The target was the XisI protein from Cyanophyceae, the cyanobacteria, and the sequence used may cover only one domain of it.

Target sequence: MDKLTNYRQIIQNTLTKLDTIANSSSKKKLETCLIFDENHDHYLWMSIGWINKKKINNIQIHIRIKNERVYIEQDWTEIGITSQLLEAGIPKEDIVLAFHDPASRELTEFAIA

The site lay near the target's N-terminus, and the binder was a nanobody (VHH) of 118 residues.

Starting sequence: EVQLVESGGRLVRTGGSLRLSCAASGSISSITAMGWFRQAPGKEREVVALIFTKTGETWHADFVKGRFTISRDNAKNTVYLQMNSLKPEDTAVYYCAAIDTSRSKYYWGQGTQVTVSS

Here is the predicted structure of the unmutated complex.
């Protein structure tokens, strides 16, 4: 299996696992959904609904593949998606913490671009 | 549409074993994962195990790791849950689920009762 095919599988399986855990509870207040665009390598996990009369329409996680690396564009989860991707086998030199500006990325051990 | 029929739930003693089956029929080509969930009385439903249909990769929740094993017979479109070293806290209704991620849709079976006596 080539590198990018493996990364796509890891990303989709990890997000599917998160969605499955979130949807196991009958008492949850927000609907979640997965949006996978394999043609453009964008992978989204969204929350939709209402909390205290305020509309929620949020991207909780946005991952994309660019330049043969995995970009974490957004991650609002408490646990964090980066550690789960590392545990699943994506090396840190192929992960870009894209929610940091490019200069800030140089202060980490993750990829810069 | 996808239809799921679970079977195999019954009363067993602590330390016993049980195998659950889930037969899938209908428009199953779009299903990306299948799995087992459980719900004990008064508790939230929780995911037990998943199997990803394209790769065969499996995942098991920590509370069943080493005791339960999910597997699939592609020829029969059937998913199994082998349950070993059963404990009273495993008592629950077990549900089979099929997941179509492209449509953000979950299909659920009707459930099968597993009761573990001390």
């Amino acid at each position: 299996m080539d590198k990018l095919t493996n990364y796509r599988q890891i990303i989709q399986n990890t997000l599917t696992k998160l969605d499955t855990i979130a949807n196991s509870s009958s008492k949850k207040k927000l609907e979640t959904c997965l949006i996978f665009d394999e043609n453009h390598d964008h992978y989204l996990w969204m929350s939709i609904g209402w909390i205290n009369k305020k509309k929620i329409n949020n991207i909780q996680i946005h991952i994309r593949i660019k330049n043969e690396r995995v970009y974490i564009e957004q991650d609002w989860t408490e646990i964090g998606i980066t550690s789960q991707l590392l545990e699943a086998g994506i090396p840190k030199e192929d992960i870009v913490l894209a929610f940091h500006d490019p200069a800030s990325r140089e202060l980490t051990e993750f990829a810069i671009a | 549409e996808v239809q799921l029929v679970e079977s195999g739930g019954r009363l067993v003693r602590t330390g016993g074993s049980l195998r659950l089956s889930c037969a899938a029929s209908g428009s199953i080509s779009s299903i990306t994962a299948m799995g087992w969930f459980r719900q004990a009385p008064g508790k939230e439903r929780e995911v037990v195990a998943l199997i990803f249909t394209k790769t065969g990769e499996t995942w098991h929740a920590d509370f069943v790791k080493g005791r339960f094993t999910i597997s699939r017979d592609n020829a029969k479109n059937t998913v199994y849950l082998q349950m070993n070293s059963l404990k009273p806290e495993d008592t629950a209704v077990y549900y089979c689920a099929a997941i179509d991620t492209s449509r953000s849709k979950y299909y659920w079976g009707q459930g099968t009762q597993v009761t573990v006596s001390s």

On the target, the site took in a helical stretch from Asn6 to Ser24, the strand residues Cys33, Leu34 and Phe36, and the loop residues Met1, Ser25, Ser26 and Glu38. All structures and binding outcomes described here were computed, not measured. The starting sequence, which could not be placed reliably on the target, served as the first working design. Each mutant was made from the working design of the moment and compared with it.

The T53I substitution seemed to do nothing for predicted binding. In the mutant, Ile53 in the binder's CDR2 made no consistent contact with the target, and the uncertain placement of the starting design left no threonine contacts to compare. Trading a hydroxyl for extra hydrocarbon brought no evident benefit in this background, and Thr53 stayed.

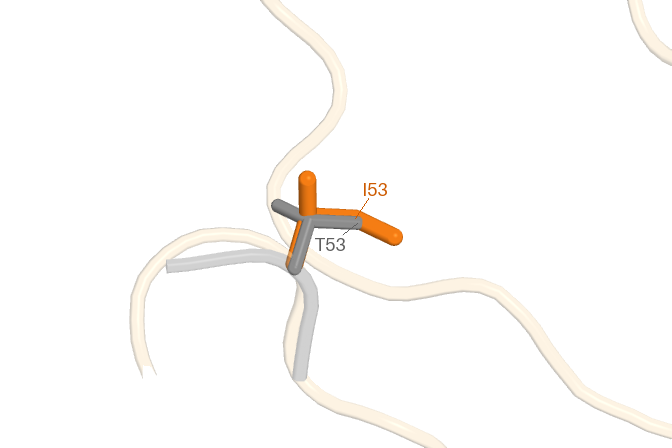
Close-up of T53I, with the old side chain in gray and the new one in orange; target residues, blue in these close-ups, were too distant to be drawn here. In every panel, a dashed line is a polar contact in that particular model; the text follows the consensus of the predictions, so the two can differ.

The binder bearing S104W was predicted to stick to the target less well than the working design. This substitution put a large indole ring in place of a small polar side chain in CDR3. Neither version settled into a dependable position on the target, so contacts could not explain the loss. Ser104 was retained.

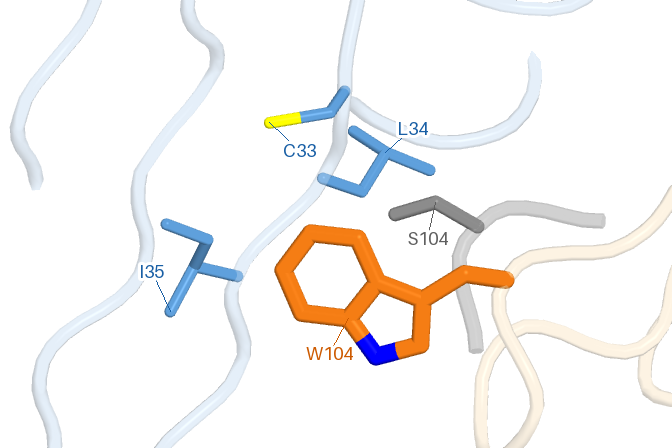
Close-up of S104W with target residues Cys33, Leu34 and Ile35.

Next L50Q was examined, and computed binding was diminished by it. The hydrophobic leucine in CDR2 became a polar amide, and the binder's placement remained uncertain. A need for nonpolar surface at this position was one possible reading, though there were no reliable contacts to check it against. The mutant was set aside.

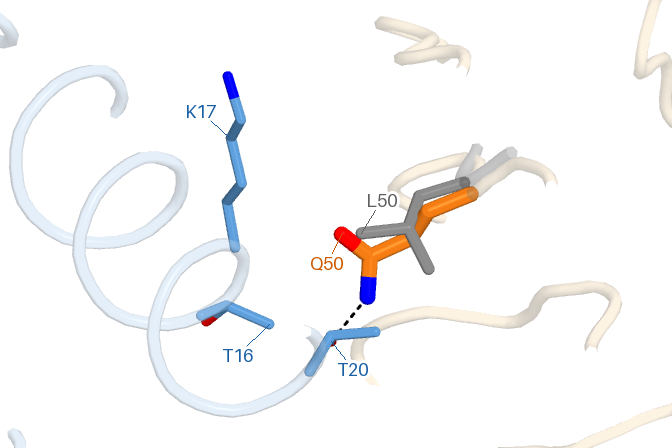
Close-up of L50Q with target residues Thr16, Lys17 and Thr20.

With T32H in place, predicted binding rose. The binder now took up a defined position, in which His32 of CDR1 hydrogen-bonded to target Asn13 and rested against target Thr16. Histidine reaches farther than threonine and combines polar nitrogens with a flat ring, which may have let it engage these residues a helical turn apart. This mutant became the working design.

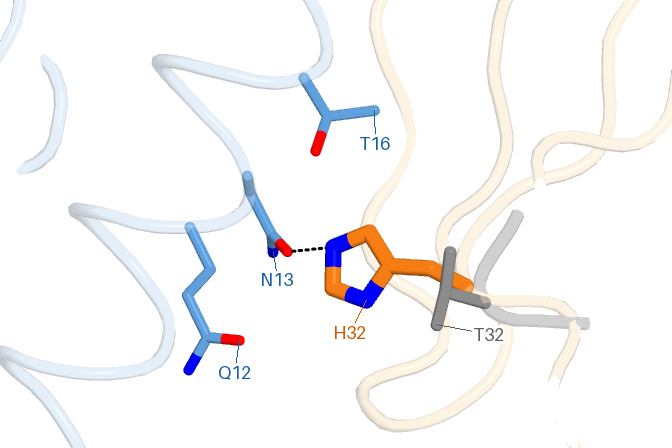
Close-up of T32H with target residues Gln12, Asn13 and Thr16.

The Y106L mutant was expected to bind less avidly than the working design. Tyr106 in CDR3 had hydrogen-bonded to target Asp19 and to the backbone of Asp19 and Thr20, while lying against Thr20 and Asn23. Leucine, shorter and without a hydroxyl, kept no regular contact. Binder Arg45 also lost its hydrogen bond to the backbone of target Asn23, and the backbone of binder Val47 lost one to target Ser24, although binder Thr101 gained packing against target Leu34. Tyr106 was kept.

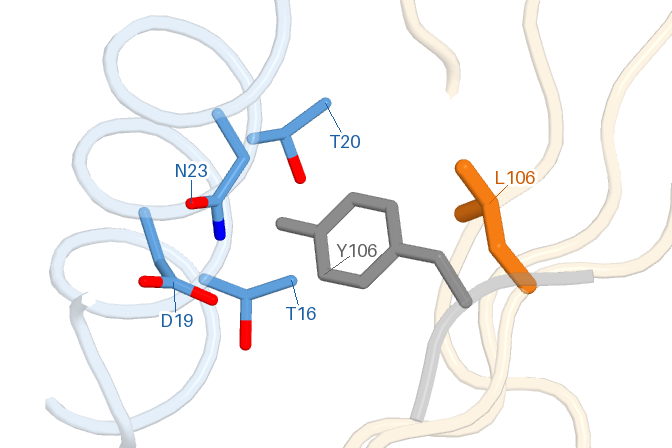
Close-up of Y106L with target residues Thr16, Asp19, Thr20 and Asn23.

Given Y106Q, the binder was predicted to bind much as before. Glutamine also gave up the tyrosine's contacts, and the same hydrogen bonds from binder Arg45 and Val47 disappeared. Binder Thr101 shifted its packing from target Phe36 to Thr16. Because glutamine and leucine shed similar interactions with different outcomes, those losses alone did not explain the leucine result. A polar side chain may simply have been easier to accommodate when left unengaged. The working design was unchanged.

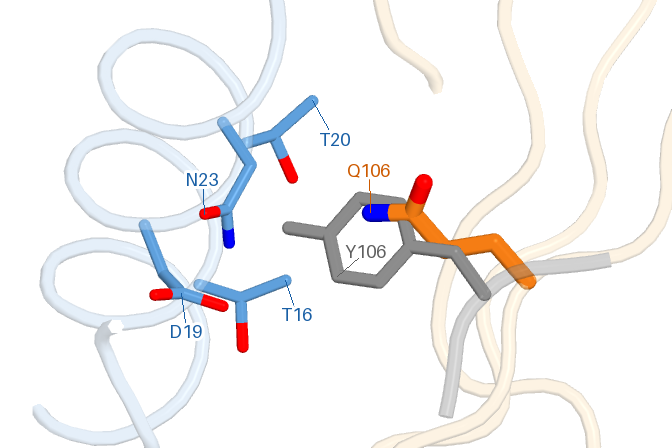
Close-up of Y106Q with target residues Thr16, Asp19, Thr20 and Asn23.

The H32Q/Y106L pair seemed to hurt modelled binding. Binder His32 had engaged target Asn13 and Thr16, and binder Tyr106 had held the helix farther along, at Asp19, Thr20 and Asn23. With both rings replaced, the binder could no longer be positioned with confidence. Y106L had already been unfavorable alone, so the part played by Gln32 remained unclear. Neither substitution was carried forward.

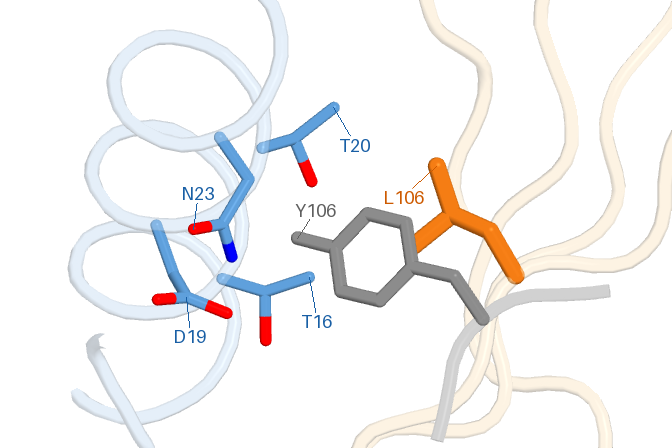
Close-up of Y106L from the H32Q/Y106L mutant, with target residues Thr16, Asp19, Thr20 and Asn23.

The binder bearing K54R was predicted to stick about as well as the working design. Lys54 in CDR2 had only grazed target Gln9, whereas the longer arginine formed a salt bridge with target Glu38. Surface charge pairs often yield little once the cost of shedding water and fixing flexible side chains is paid, which may have been the case here. Lys54 stayed.

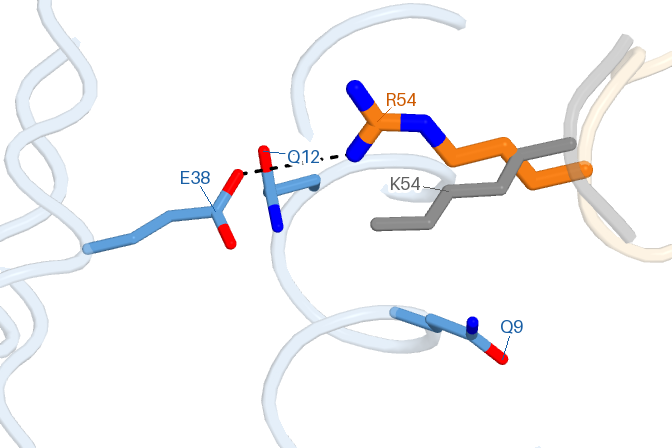
Close-up of K54R with target residues Gln9, Gln12 and Glu38.

When F52Y/Y106W was examined, computed binding was greatly diminished. Phe52 in CDR2 had lain against target Asn13 and Thr16, and binder Tyr106 had supplied hydrogen bonds around target Asp19 and Thr20. Both positions stayed aromatic but grew, and the mutant had no well-defined binding arrangement. The added hydroxyl at 52 or the wider ring at 106 may have fitted poorly against the helix, but their effects could not be separated. The pair was dropped.

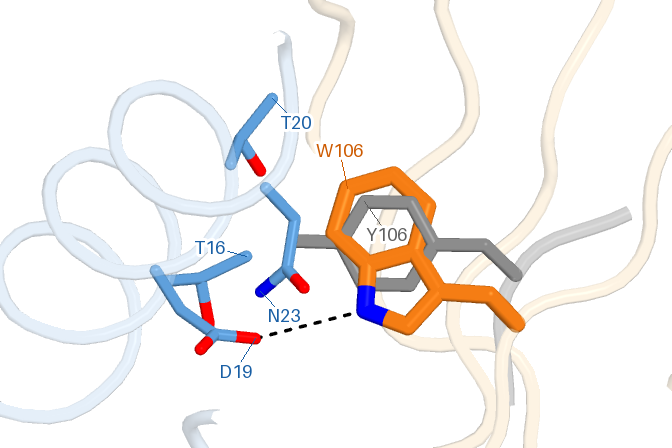
Close-up of Y106W from the F52Y/Y106W mutant, with target residues Thr16, Asp19, Thr20 and Asn23.

With Y106H in place, predicted binding fell. The smaller ring only brushed target Thr20 and Asn23 and made none of the tyrosine's hydrogen bonds. Binder Arg45 lost its bond to the backbone of target Asn23, while binder His32 gained one to target Thr16. Since histidine is polar too, polarity alone could not account for the tolerance of glutamine, and the contacts left that difference unexplained. Tyr106 was again retained.

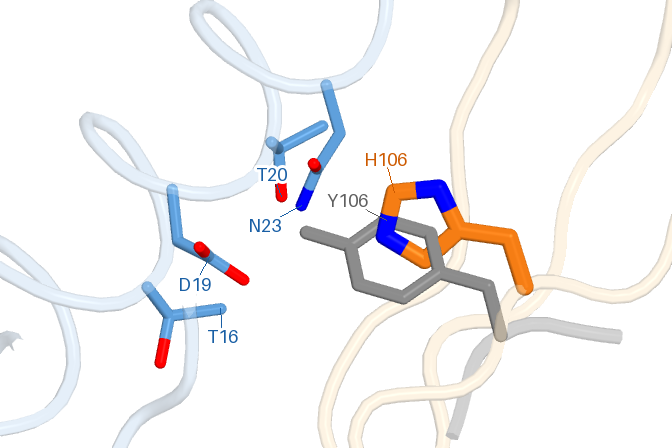
Close-up of Y106H with target residues Thr16, Asp19, Thr20 and Asn23.

The S104N mutant was expected to bind more avidly than the working design. Ser104 in CDR3 had made only glancing contact with Cys33 and Leu34 in the target's strand. Asparagine settled against Cys33 and hydrogen-bonded to the backbone of Leu34, suggesting that its amide had the reach that serine lacked. Binder Thr101 also gained contact with target Leu34, while binder Arg45 lost its bond to the backbone of target Asn23. S104N joined T32H in the working design.

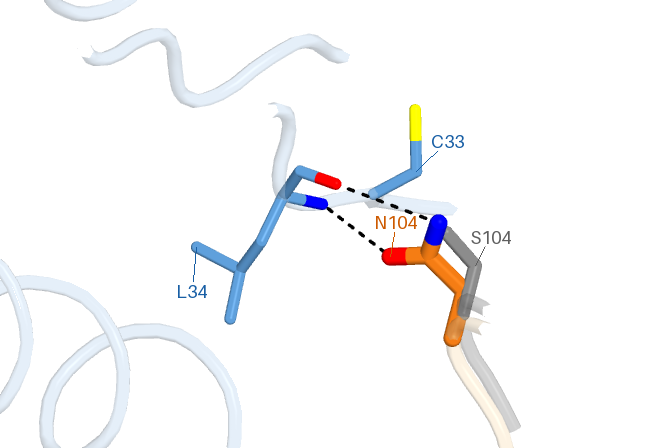
Close-up of S104N with target residues Cys33 and Leu34.

The H32T/F52Q substitutions seemed to hurt predicted binding badly. Binder His32 and Phe52 had both met target Asn13 and Thr16. Restoring the original threonine and exchanging the phenyl ring for a flexible amide left the binder without a reliable placement, even with Asn104 present. This suggested that ring contacts on that part of the helix mattered, without showing which loss cost more. The mutant was discarded.

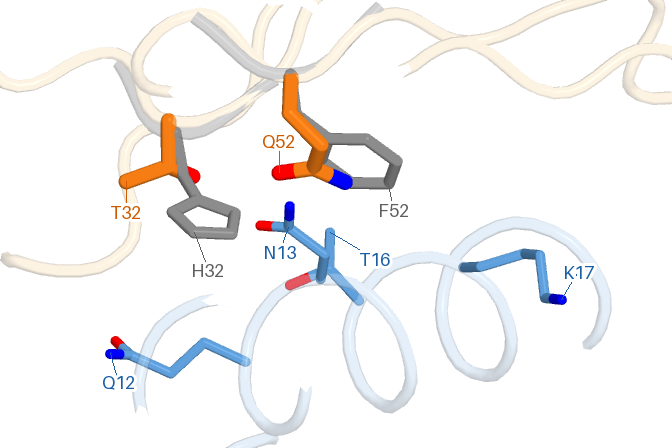
Close-up of H32T/F52Q, with the mutant laid onto the earlier design's pose beside target residues Gln12, Asn13, Thr16 and Lys17.

Given T55L/T101S, the binder was predicted to bind better. In CDR2, Thr55 had touched target Gln9 and hydrogen-bonded to Asn13; leucine gave up that bond for broader packing against target Met1, Gln9 and Ile10. In CDR3, Thr101 had rested against target Leu34 and Phe36; serine kept the Phe36 contact and now both touched and hydrogen-bonded to target Thr16.

Binder His32 also changed partners, leaving target Asn13 and Thr16 to hydrogen-bond with Gln12 and lie against Phe36. Binder Val47 exchanged its backbone hydrogen bond to target Ser24 for packing. Added hydrophobic contact at 55 and a closer fit at 101 were both plausible contributors, and the two substitutions entered the working design together.

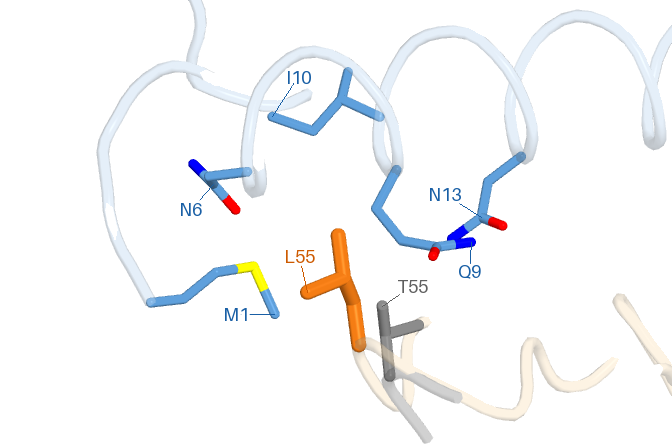
Close-up of T55L from the T55L/T101S mutant, with target residues Met1, Asn6, Gln9, Ile10 and Asn13.

The binder bearing T53I, now in this later background, was predicted to stick better than the working design. Neither threonine nor isoleucine at this CDR2 position made lasting contact with the target, and the only other difference was that binder Glu44 no longer touched target Ser26. The contacts did not explain the gain. An effect on the shape of CDR2 was conceivable, perhaps one that mattered only once the neighboring residues were engaged. Ile53 was carried forward.

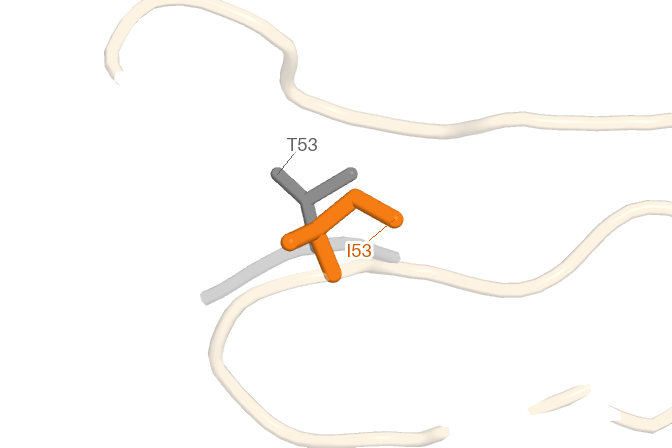
Close-up of T53I, with no target residue near enough to be drawn.

Then K54R/N104F was examined, and modelled binding was sharply diminished. Binder Arg54 lay against target Gln9 as the lysine had. Binder Phe104 touched target Leu34, but its ring could not supply asparagine's hydrogen bond to the backbone there. Binder His32 lost its hold on target Gln12 and Phe36, and binder Leu55 left target Ile10, although framework Phe37 gained contact with target Ser24. Phe104 was the likelier cause, but K54R had been neutral only in an earlier background, so this remained an inference. Neither was kept.

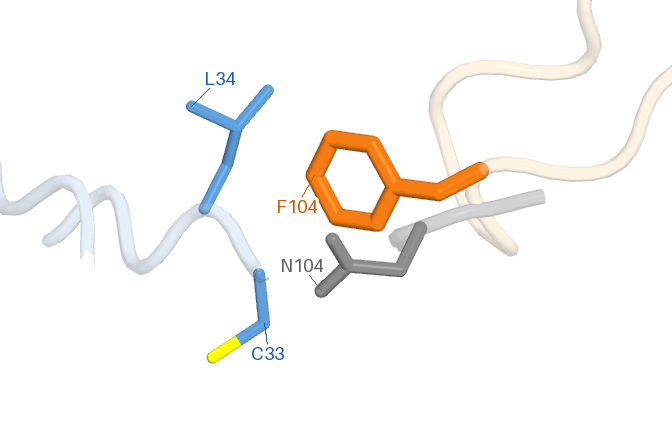
Close-up of N104F from the K54R/N104F mutant, with target residues Cys33 and Leu34.

With S101T in place, predicted binding fell steeply. The restored CDR3 threonine touched target Thr16, Leu34 and Phe36 but lacked serine's hydrogen bond to Thr16. Binder His32 returned to target Asn13 and lost its contacts with Gln12 and Phe36. New packing of binder Val47 against target Ile21, and of binder Leu50 against target Lys17, did not compensate. This reversion isolated the value of Ser101 in this background and suggested that threonine's extra methyl group disturbed the arrangement shared with His32. Ser101 stayed.

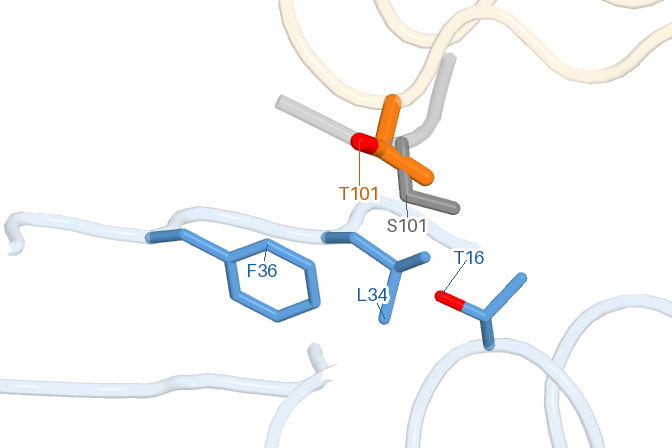
Close-up of S101T with target residues Thr16, Leu34 and Phe36.

The L50I/F52Y mutant was expected to bind far less avidly than the working design. In CDR2, Leu50 had rested against target Thr20, and Phe52 had covered target Asn13, Thr16 and Lys17. The mutant could not be placed reliably. Branching closer to the backbone at 50, or burying a hydroxyl at 52, may have spoiled a close fit. F52Y had now appeared in two strongly unfavorable pairs, though never alone. Both substitutions were rejected.

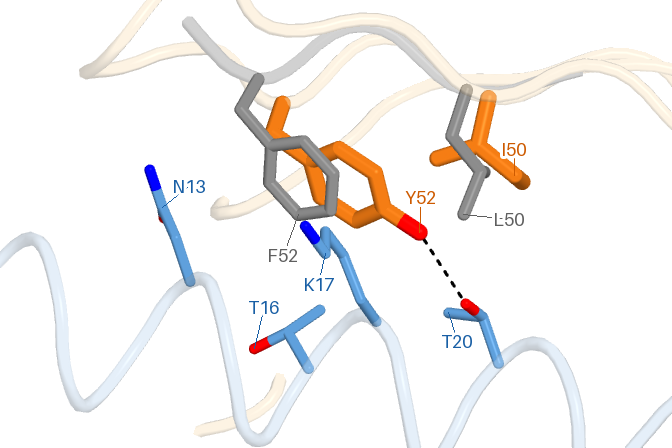
Close-up of L50I/F52Y with target residues Asn13, Thr16, Lys17 and Thr20.

The best design overall carried T32H/T53I/T55L/T101S/S104N. It was predicted to bind far better than the starting sequence, and its interface was modelled with confidence.

Final sequence: EVQLVESGGRLVRTGGSLRLSCAASGSISSIHAMGWFRQAPGKEREVVALIFIKLGETWHADFVKGRFTISRDNAKNTVYLQMNSLKPEDTAVYYCAAIDSSRNKYYWGQGTQVTVSS

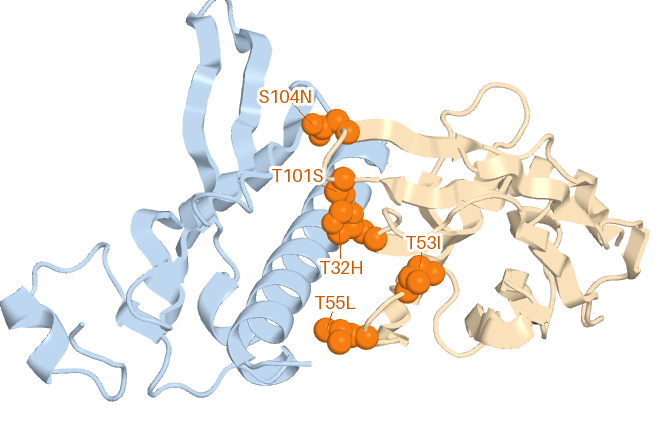
The whole final complex, with the target in pale blue, the binder in pale orange and the side chains that differ from the start as orange spheres.

Taken together, the predictions favored a binder that covered the target's helix with nonpolar and aromatic side chains. Binder Leu55 lay against target Gln9 and Ile10, Phe52 against Asn13, Thr16 and Lys17, and Trp59 against Lys17 and Ile21. Binder Phe37, Val47, Leu50 and Ile99 gathered around target Thr20. Polar groups completed the interface: a histidine at binder position 32 bonded to target Gln12, a small serine at 101 to Thr16, an asparagine at 104 to the Leu34 backbone, and a tyrosine at 106 to Thr20. His32 and Ser101 also shared target Phe36, and binder Glu57 formed a salt bridge with target Lys17. Isoleucine at 53 was favored only in the later background, without steady contact of its own.

The predictions argued against threonine at binder position 101, glutamine at 50 in the starting design, and leucine or histidine at 106, where glutamine was tolerated. Large aromatic side chains at 104 also fared poorly. Replacing His32 or Phe52, or introducing Ile50 or Trp106, was disfavored on the weaker evidence of paired substitutions. An extra salt bridge from position 54 brought no predicted gain, whereas the favored design combined helix packing with compact hydrogen-bonding side chains reaching toward the strand.